The target is the ferritin-like metal-binding protein YciE from Cellulophaga.

Target sequence: MKHLTHLLEYQVKDLLDIELQLLQILPKIIFCAKDKYLLKLLHLHLQETTIQSIKIGQVGQVLEILHTTKTSEVMTSLIKQITLFLNKDIKSELKDAGIIAELQKIEYYKIACYDTALSYAKELKLTSITSLLNDTLNQVYEINESLTDLAENHMNKKAANKY

Starting minibinder sequence: DEDELEEFLDEQEEEVKKELKEAEKEAKNSSSPSKKRSKFFLIYVLRKLLDIIKELKEMFEEMKDEDDDDDDDE

Predicted structure:
Amino acid sequence: MKHLTHLLEYQVKDLLDIELQLLQILPKIIFCAKDKYLLKLLHLHLQETTIQSIKIGQVGQVLEILHTTKTSEVMTSLIKQITLFLNKDIKSELKDAGIIAELQKIEYYKIACYDTALSYAKELKLTSITSLLNDTLNQVYEINESLTDLAENHMNKKAANKY
Amino acid sequence: DEDELEEFLDEQEEEVKKELKEAEKEAKNSSSPSKKRSKFFLIYVLRKLLDIIKELKEMFEEMKDEDDDDDDDE
Repeated sequence: MKHLTHLLEYQVKDLLDIELQLLQILPKIIFCAKDKYLLKLLHLHLQETTIQSIKIGQVGQVLEILHTTKTSEVMTSLIKQITLFLNKDIKSELKDAGIIAELQKIEYYKIACYDTALSYAKELKLTSITSLLNDTLNQVYEINESLTDLAENHMNKKAANKY
Repeated sequence: DEDELEEFLDEQEEEVKKELKEAEKEAKNSSSPSKKRSKFFLIYVLRKLLDIIKELKEMFEEMKDEDDDDDDDE
């Protein structure tokens, strides 16, 4: 369907911008984080986001997308929020816990966008694109689950116990 | 972990450079104007990734140099 293909292209351009904006802020997030387990997760997240950006580039190539750039306004707002949070003068344990919370907002937004693109690609029966998007979506679920585990089993307790 | 991330960044830079050269070559050799233009999407992504990887490597090099240079550049 011609109209559904245009919606898929719109989502792919949006996803590329989301991933590139995330890549650009991750070094600053890593620099601000202090907890060893959080830093290890952030390093993995940087590695996975790099791979995700390449996969979105491959999806765009398969779709033969002719125009490369689009700004994700929602992602721009989320980046602004985490940037303002990183600049707060607060205890490192609270900052580390808040970093996880802000990143999870971004990851849940990515899940929504990838789910939408995947549903379009499935309806269009675009098997190679479906495979690339599904692999990427699974990685996003895994990192978000790791962020949740770190928050619930370590970071929030660490931040609370300093009182 | 810093050693593992540095190795990853070096490997990714090499892989991205290789993929970029291949994509640029394919774009020049493509017989279809539409397919030639569509490769620019991947080329754009790969160039942005190289810029980001270089910036991240510079950030980690600055962290390593703190003890050697009495660095107060922040």

All structures here are predicted, and each mutation's effect comes from comparing computed interface scores, not from measurement.

## Mutant 1: Lys48Arg

Lys48Arg, in the binder's second helix, is predicted to leave binding about the same. Lysine only grazes the target's Leu20, whereas arginine rests against it, and the binder's Lys39 now meets the target's Gln61. The added contact brings no clear advantage, so the starting design remains the parent sequence.

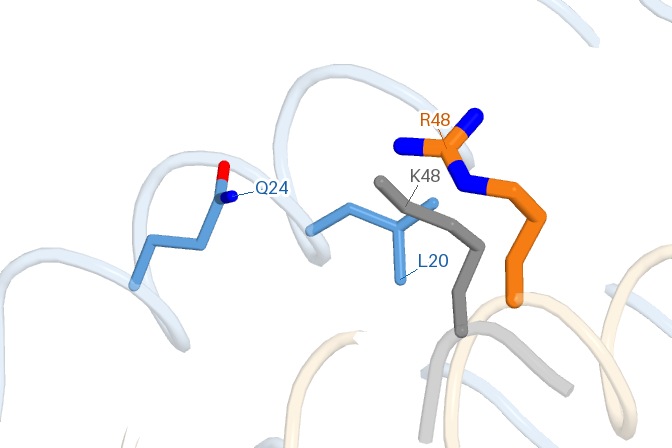
Lys48Arg near the target's Leu20 and Gln24, with the old side chain gray, the new one orange and target residues blue. These views use one predicted model apiece and draw its polar contacts as dashes; only those that persist from model to model count as bonds in the text.

## Mutant 2: Phe8Tyr, Phe41Met, Leu42Ile, Met59Tyr

Together, Phe8Tyr, Phe41Met, Leu42Ile and Met59Tyr are expected to hurt. In the parent sequence, Phe8 on the first helix lies against the target's Gln47. On the second helix, Phe41 covers the target's Leu16, Gly57, Gly60, Ile65 and Thr68, Leu42 meets its Gly57 and Gln61, and Met59 meets its Pro27. The mutant cannot be placed reliably on the target, so its new contacts are unknown. Losing the broad Phe41 ring is one plausible cause among four.

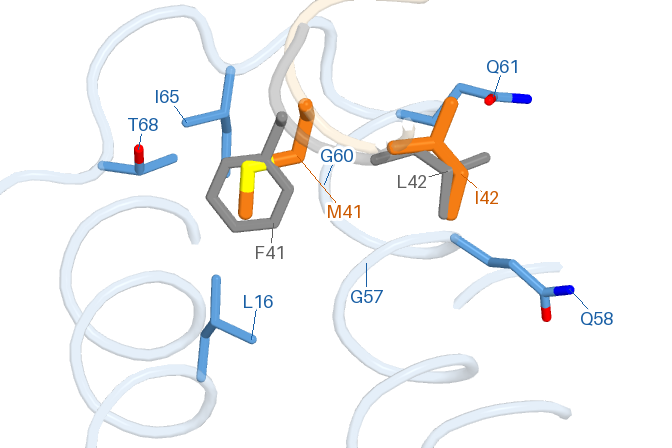
Phe41Met and Leu42Ile, with the target's Leu16, Gly57, Gly60, Gln61 and Ile65.

## Mutant 3: Phe8Met, Phe41Tyr, Leu49Gly, Ile52Val

The combination of Phe8Met, Phe41Tyr, Leu49Gly and Ile52Val is far inferior by the score, and its binding mode is uncertain. Besides altering both phenylalanines, it shrinks two second-helix residues: Leu49, which sits on the target's Ser53 and Ile54, and Ile52, which sits on its Leu23 and Gln24. Glycine removes a side chain altogether and tends to destabilize a helix, so both packing and folding may suffer.

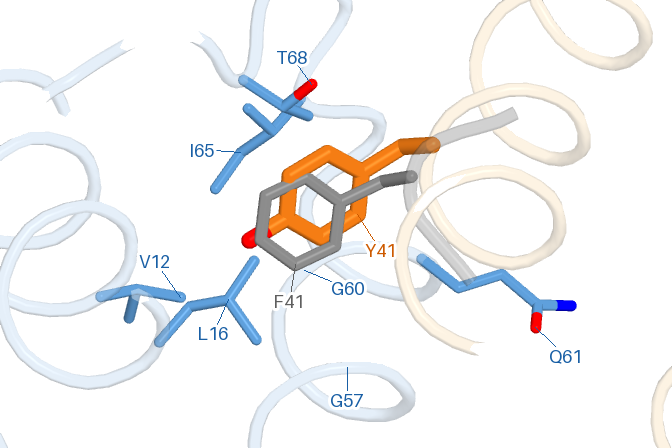
Phe41Tyr among the target's Val12, Leu16, Gly57, Gly60 and Ile65.

## Mutant 4: Asp1Met

Asp1Met makes no appreciable difference to predicted binding. At the binder's N-terminal tip, aspartate brushes the target's Lys40 and His43, and methionine brushes only His43. Such light contact probably leaves little to gain or lose, and the parent sequence stands.

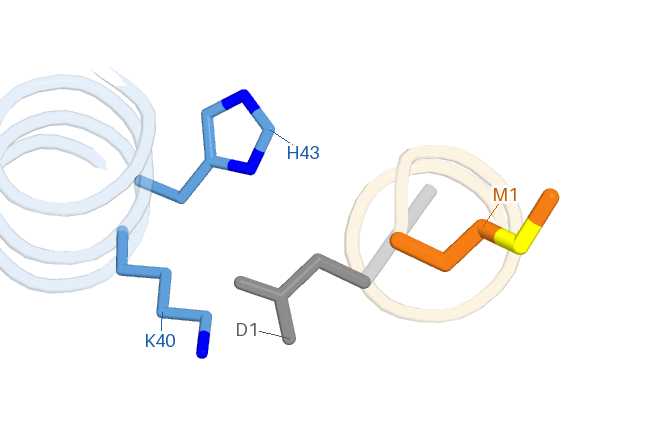
Asp1Met beside the target's Lys40 and His43.

## Mutant 5: Phe8Tyr, Val45Pro

Pairing Phe8Tyr with Val45Pro is predicted to diminish binding sharply, and no dependable complex emerges. The binder's Val45 normally lies on the target's Leu16 and Gly57 from within the second helix. Proline cannot donate a backbone hydrogen bond and may kink that helix, although the hydroxyl added at position 8, near the target's Gln47, could also contribute.

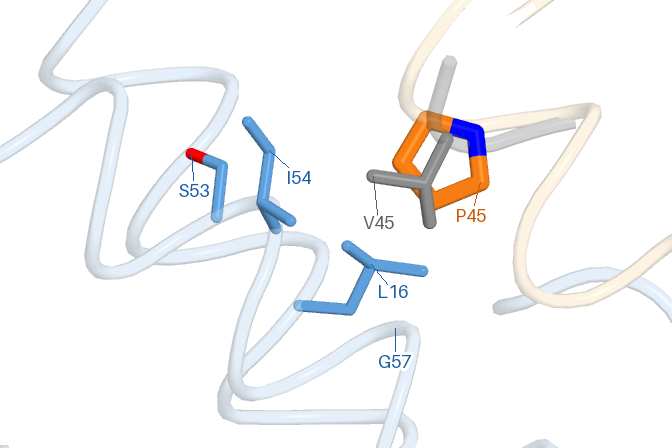
Val45Pro facing the target's Leu16, Ser53, Ile54 and Gly57.

## Mutant 6: Tyr44His

With Tyr44His, the score is essentially level with that of the parent sequence, which is retained. Tyrosine on the second helix reaches the target's Leu16 and Thr68, while the smaller histidine keeps only Thr68. This position's share of the Leu16 contact appears dispensable, perhaps because the binder's Phe41 and Val45 also cover that residue.

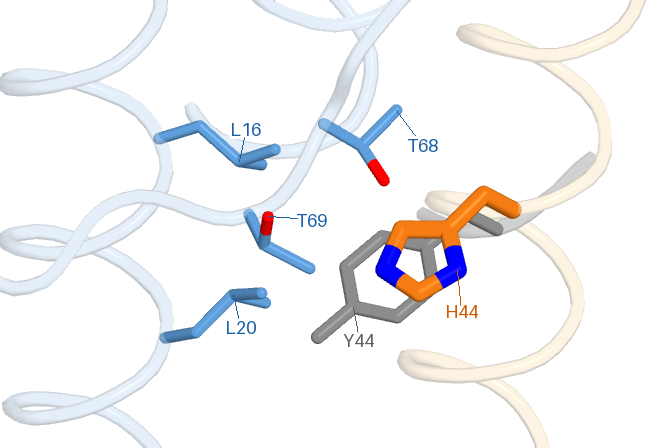
Tyr44His with the target's Leu16, Leu20, Thr68 and Thr69.

## Mutant 7: Leu46Ala

Leu46Ala is expected neither to help nor to hurt, and is not kept. Neither side chain at this second-helix position of the binder makes a lasting contact with the target. Alanine suits a helix well, so the swap plausibly leaves the binding face undisturbed.

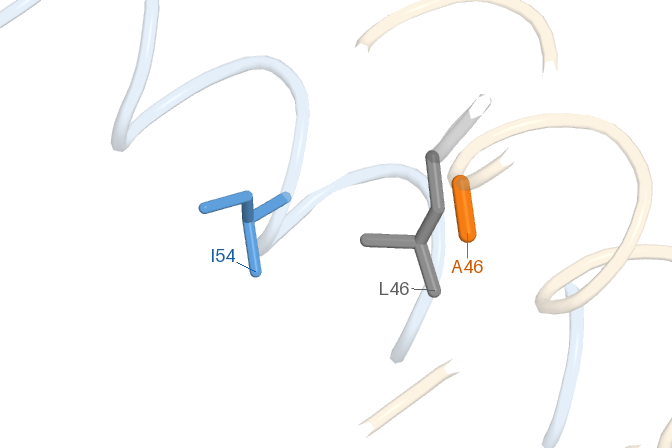
The binder's Leu46Ala, shown with the target's Ile54.

## Mutant 8: Leu5His

Predicted binding holds steady with Leu5His. Leucine on the first helix leans on the target's His43 and Leu46, while histidine keeps His43 and hydrogen-bonds to it. The binder's Phe8 now reaches the target's Leu46, and its Phe60 reaches the target's Pro27. These gains may simply offset the lost leucine packing, and the parent sequence is unchanged.

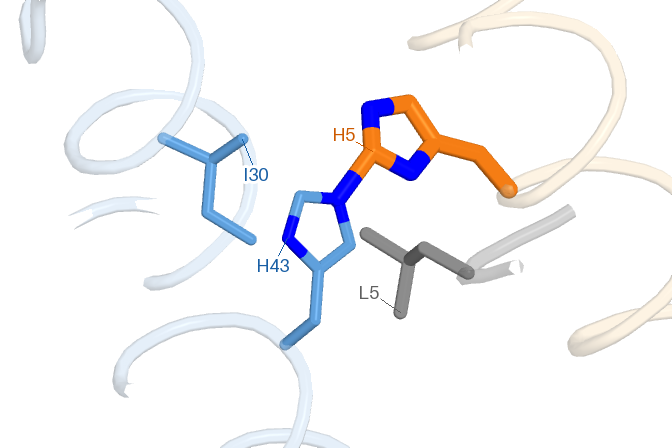
Leu5His near the target's Ile30 and His43, with the old binder laid onto the new pose.

## Mutant 9: Leu5Thr, Ser38Val, Phe41His, Val45Thr

The mutant carrying Leu5Thr, Ser38Val, Phe41His and Val45Thr is inferior by the score. The binder's Thr5 hydrogen-bonds to the target's His43 but loses its Leu46, and Val38 meets the target's Glu64 as serine did. The new His41 hydrogen-bonds to the backbone of the target's Ile65 and still touches Ile65 and Thr68, but gives up Leu16, Gly57 and Gly60.

The binder's Thr45 keeps the target's Leu16, yet both it and Leu42 lose the target's Gly57. Two new hydrogen bonds apparently cannot make up for this much lost packing.

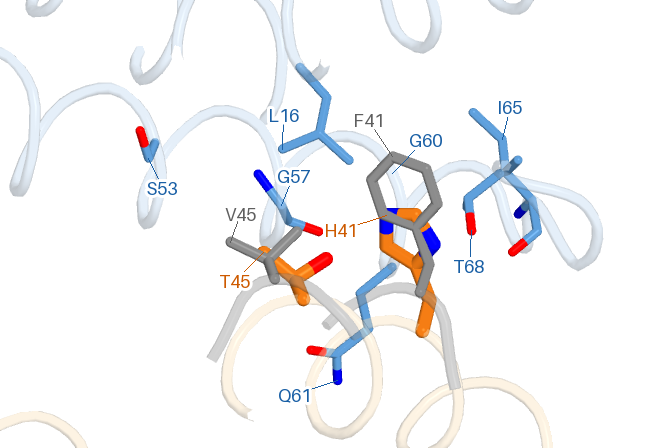
Phe41His and Val45Thr, with the target's Leu16, Gly57, Gly60, Ile65 and Thr68.

## Mutant 10: Lys35Ile, Arg37Gln, Ser38Leu, Ile52Thr

Lys35Ile, Arg37Gln, Ser38Leu and Ile52Thr are together expected to hurt badly, and the model finds no trustworthy placement. In the parent sequence, Lys35 and Arg37 skim the target's loop from Glu64 to Leu66, and Ser38 sits against its Glu64. A leucine might crowd that loop, while threonine at position 52 offers less hydrophobic surface to the target's Leu23. Their separate effects cannot be told apart.

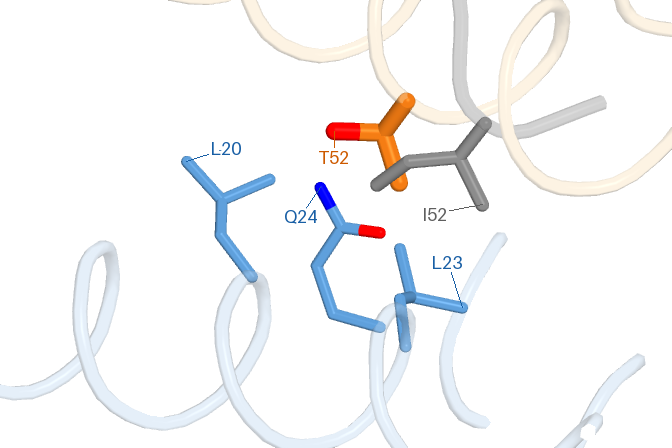
Ile52Thr opposite the target's Leu20, Leu23 and Gln24.

## Mutant 11: Phe8Ser, Phe41Val

Phe8Ser with Phe41Val is predicted to diminish binding, leaving the binder's position in doubt. One ring is removed from the target's Gln47 and the other from the patch around its Gly57 and Gly60. Glycines leave a shallow space on a helix surface that a broad ring can fill, and valine is probably too short to do so.

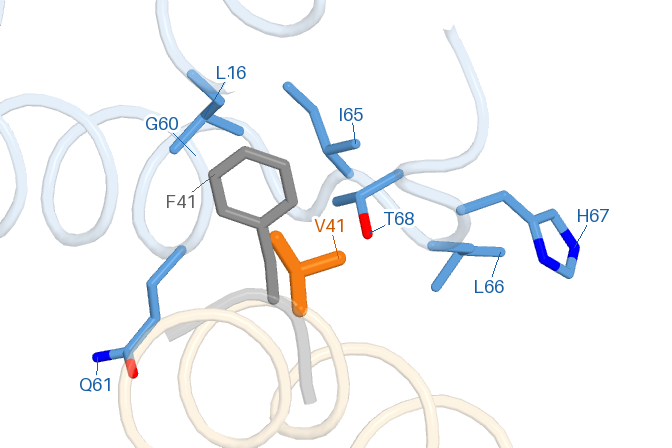
Phe41Val with the target's Leu16, Gly60, Gln61 and Ile65.

## Mutant 12: Ser34Asn, Phe41Leu

A large drop in predicted binding follows Ser34Asn and Phe41Leu, again without a reliable pose. The binder's Ser34 has only glancing contact with the target's Glu64 and Leu66, so suspicion falls mainly on position 41. Leucine is hydrophobic but lacks a flat ring, which suggests that shape matters here too.

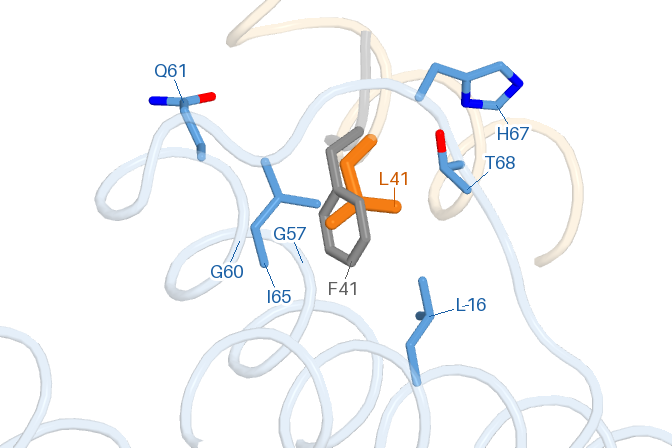
Phe41Leu among the target's Leu16, Gly57, Gly60, Ile65 and Thr68.

## Mutant 13: Ser34Thr

Ser34Thr is neutral by the score, so the starting design is still the parent sequence. Serine skims the target's Glu64 and Leu66, and threonine skims Leu66 alone. This fits a peripheral role for position 34, though it does not clear the asparagine in the previous mutant.

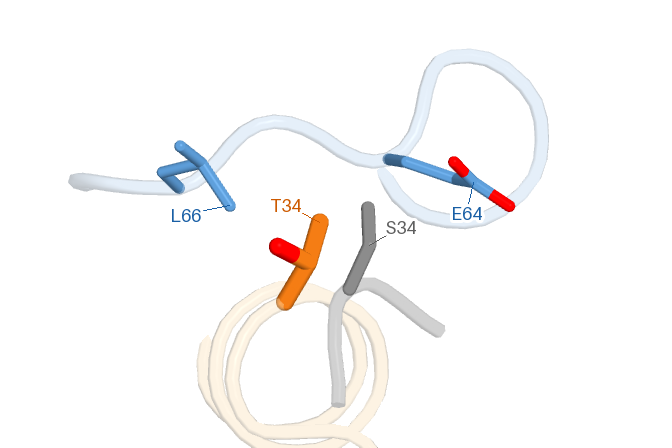
Ser34Thr next to the target's Glu64 and Leu66.

## Mutant 14: Leu5Ile, Ser34Lys, Leu42Tyr, Met63Ala

Together, Leu5Ile, Ser34Lys, Leu42Tyr and Met63Ala are predicted to boost binding. The binder's Ile5 preserves contact with the target's His43 and Leu46, while Lys34 has no persistent partner. Tyr42 keeps the target's Gly57 and Gln61 and adds Gln58, as suits a larger ring with a polar tip lying among glutamines.

Farther along the second helix, Ala63 touches the target's Phe31, where methionine had no stable contact, and the binder's Met59 and Phe60 reach Phe31 too. The smaller residue may let this end settle closer. No single mutation can be credited, and all four enter the new parent sequence.

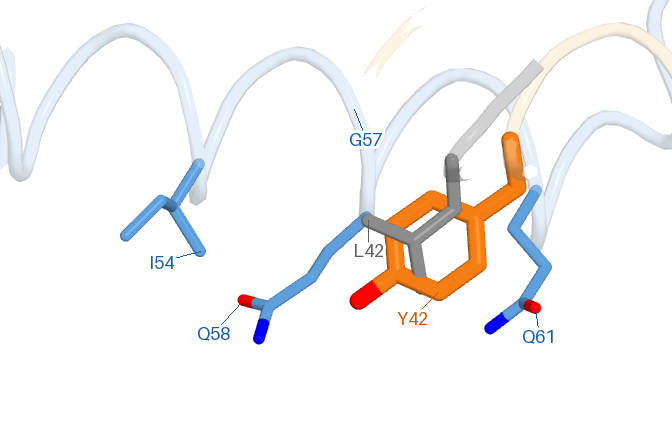
Leu42Tyr with the target's Ile54, Gly57, Gln58 and Gln61.

## Mutant 15: Ser38Gly, Lys48Arg

Adding Ser38Gly and Lys48Arg gives a mutant that is superior by the score. Serine rested on the target's Glu64, whereas glycine lightly touches its Gly60, Gln61, Glu64 and Ile65. The binder's neighboring Arg37 now hydrogen-bonds to the backbone of the target's Glu64 and lies against its Ile65. At position 48, arginine meets the target's Leu20 just as lysine does in the parent sequence.

Lys48Arg alone was neutral, which points toward glycine allowing a closer approach to the loop, but that test used a different background. Both mutations are carried forward.

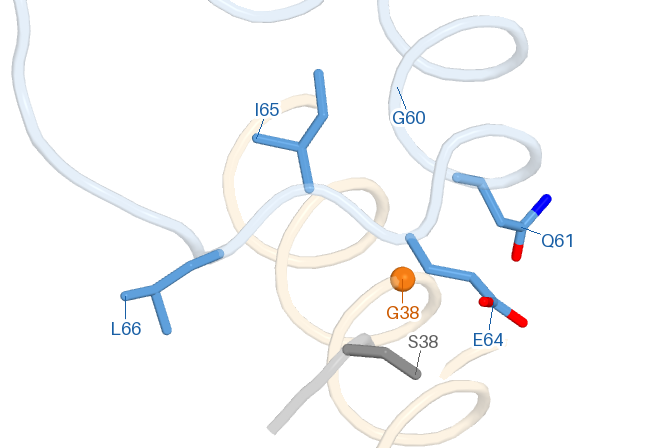
Ser38Gly beside the target's Gly60, Gln61, Glu64, Ile65 and Leu66.

## Mutant 16: Glu2Gln, Phe8Leu, Leu49Phe, Glu55Ser

The set of Glu2Gln, Phe8Leu, Leu49Phe and Glu55Ser is far inferior by the score and yields no credible pose. The two glutamates are marginal, with Glu2 brushing the target's Phe31 and His43, and Glu55 its Gln24. The likelier causes are removing the Phe8 ring from the target's Gln47 and Thr50, or forcing a ring into the space where Leu49 meets its Thr50 and Ile54.

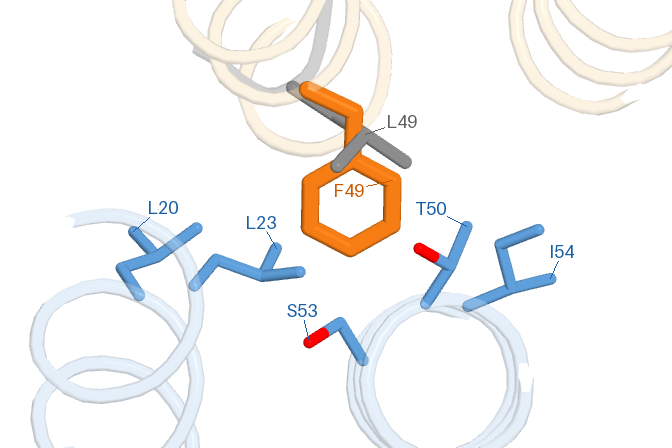
Leu49Phe amid the target's Leu20, Leu23, Thr50, Ser53 and Ile54.

## Mutant 17: Lys39Leu

Lys39Leu is expected to help, and it joins the parent sequence. Both lysine and leucine at this second-helix position make only faint contact with the target's Gln61. The gain belongs to this one mutation, but the contacts do not explain it.

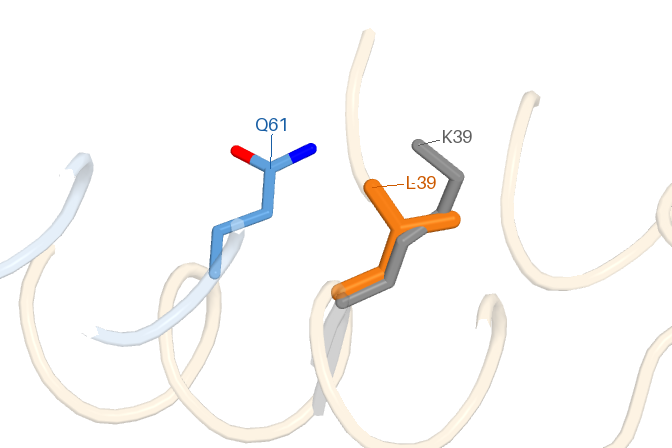
Lys39Leu near the target's Gln61.

## Mutant 18: Lys34Glu, Val45Ala, Arg48Gln, Phe60Leu

In combination, Lys34Glu, Val45Ala, Arg48Gln and Phe60Leu are predicted to diminish binding. Position 34 still just grazes the target's Glu64, and Gln48 keeps the target's Leu20. The binder's Ala45 holds the target's Leu16 but loses Gly57, while its Leu49 trades the target's Leu20 and Ser53 for Thr50.

The largest change is at position 60, where phenylalanine engages the target's Pro27, Ile30, Phe31 and Leu46 but leucine holds none of them consistently. Vacating this hydrophobic patch is a likely, though unisolated, cause.

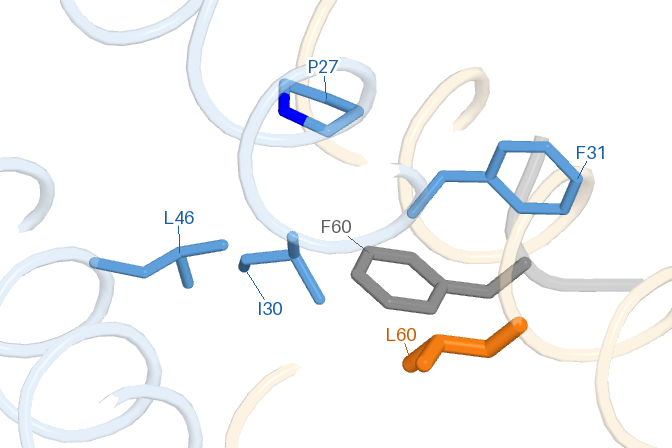
Phe60Leu facing the target's Pro27, Ile30, Phe31 and Leu46.

## Mutant 19: Val45Thr

Val45Thr leaves the score roughly where it was and is not adopted. Threonine has nearly valine's shape and keeps both the target's Leu16 and Gly57. The binder's Gln12 gains the target's Thr50 and its Phe41 gains Lys13, while its Leu49 loses the target's Leu20. This tolerance suggests that the other mutations drove the decline of mutant 9, although the background differs.

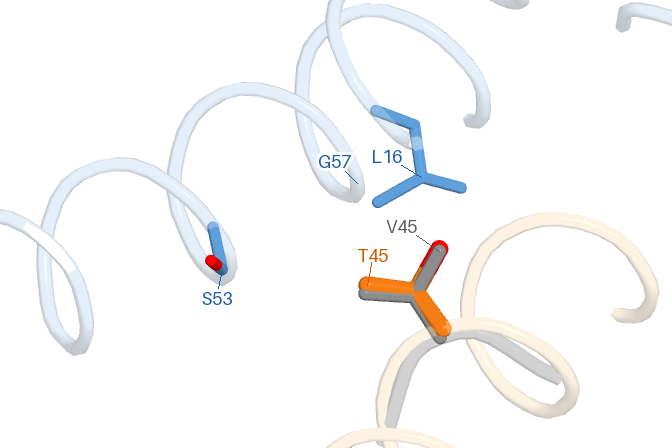
Val45Thr with the target's Leu16, Ser53 and Gly57.

## The final design and what the predictions favor

The best design is mutant 17, which carries Leu5Ile, Ser34Lys, Ser38Gly, Lys39Leu, Leu42Tyr, Lys48Arg and Met63Ala. It is far superior to the starting design by the score, and its interface is predicted with confidence.

Final sequence: DEDEIEEFLDEQEEEVKKELKEAEKEAKNSSSPKKKRGLFFYIYVLRRLLDIIKELKEMFEEAKDEDDDDDDDE

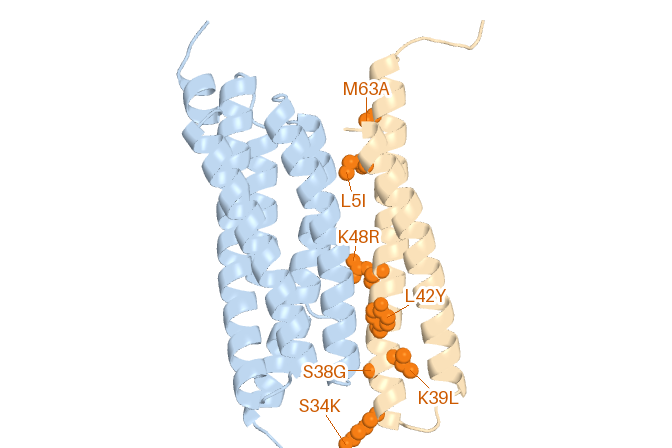
The final complex, with the target pale blue, the binder pale orange and side chains that differ from the start as orange spheres.

The predictions favor a long, largely hydrophobic helical face with aromatic residues toward both ends. At one end, the binder's Phe41 covers the target's Leu16, Gly57, Gly60 and Ile65, and Tyr42 lies along its Gln58 and Gln61. Nearby, the favored design pairs Gly38 with an Arg37 that bonds to the target's loop backbone, and leucine is preferred to lysine at position 39.

In the middle, valine or threonine fits position 45, while Leu49, Ile52 and Leu56 supply aliphatic packing against the target's Leu20, Leu23, Pro27 and Ile54. At the other end, the binder's Met59, Phe60 and small Ala63 gather around the target's Phe31. From the first helix, Phe8 covers the target's Gln47 and Thr50. Binder positions 1, 5, 34, 44, 46 and 48 each tolerate at least one substitution.

The predictions discourage replacing Phe8, Phe41 or Phe60, resizing Leu49 or Ile52, enlarging position 38, and putting proline in the second helix, though all of these were tested only alongside other mutations. Above all, they favor keeping broad, well-fitted packing over trading it for an extra hydrogen bond.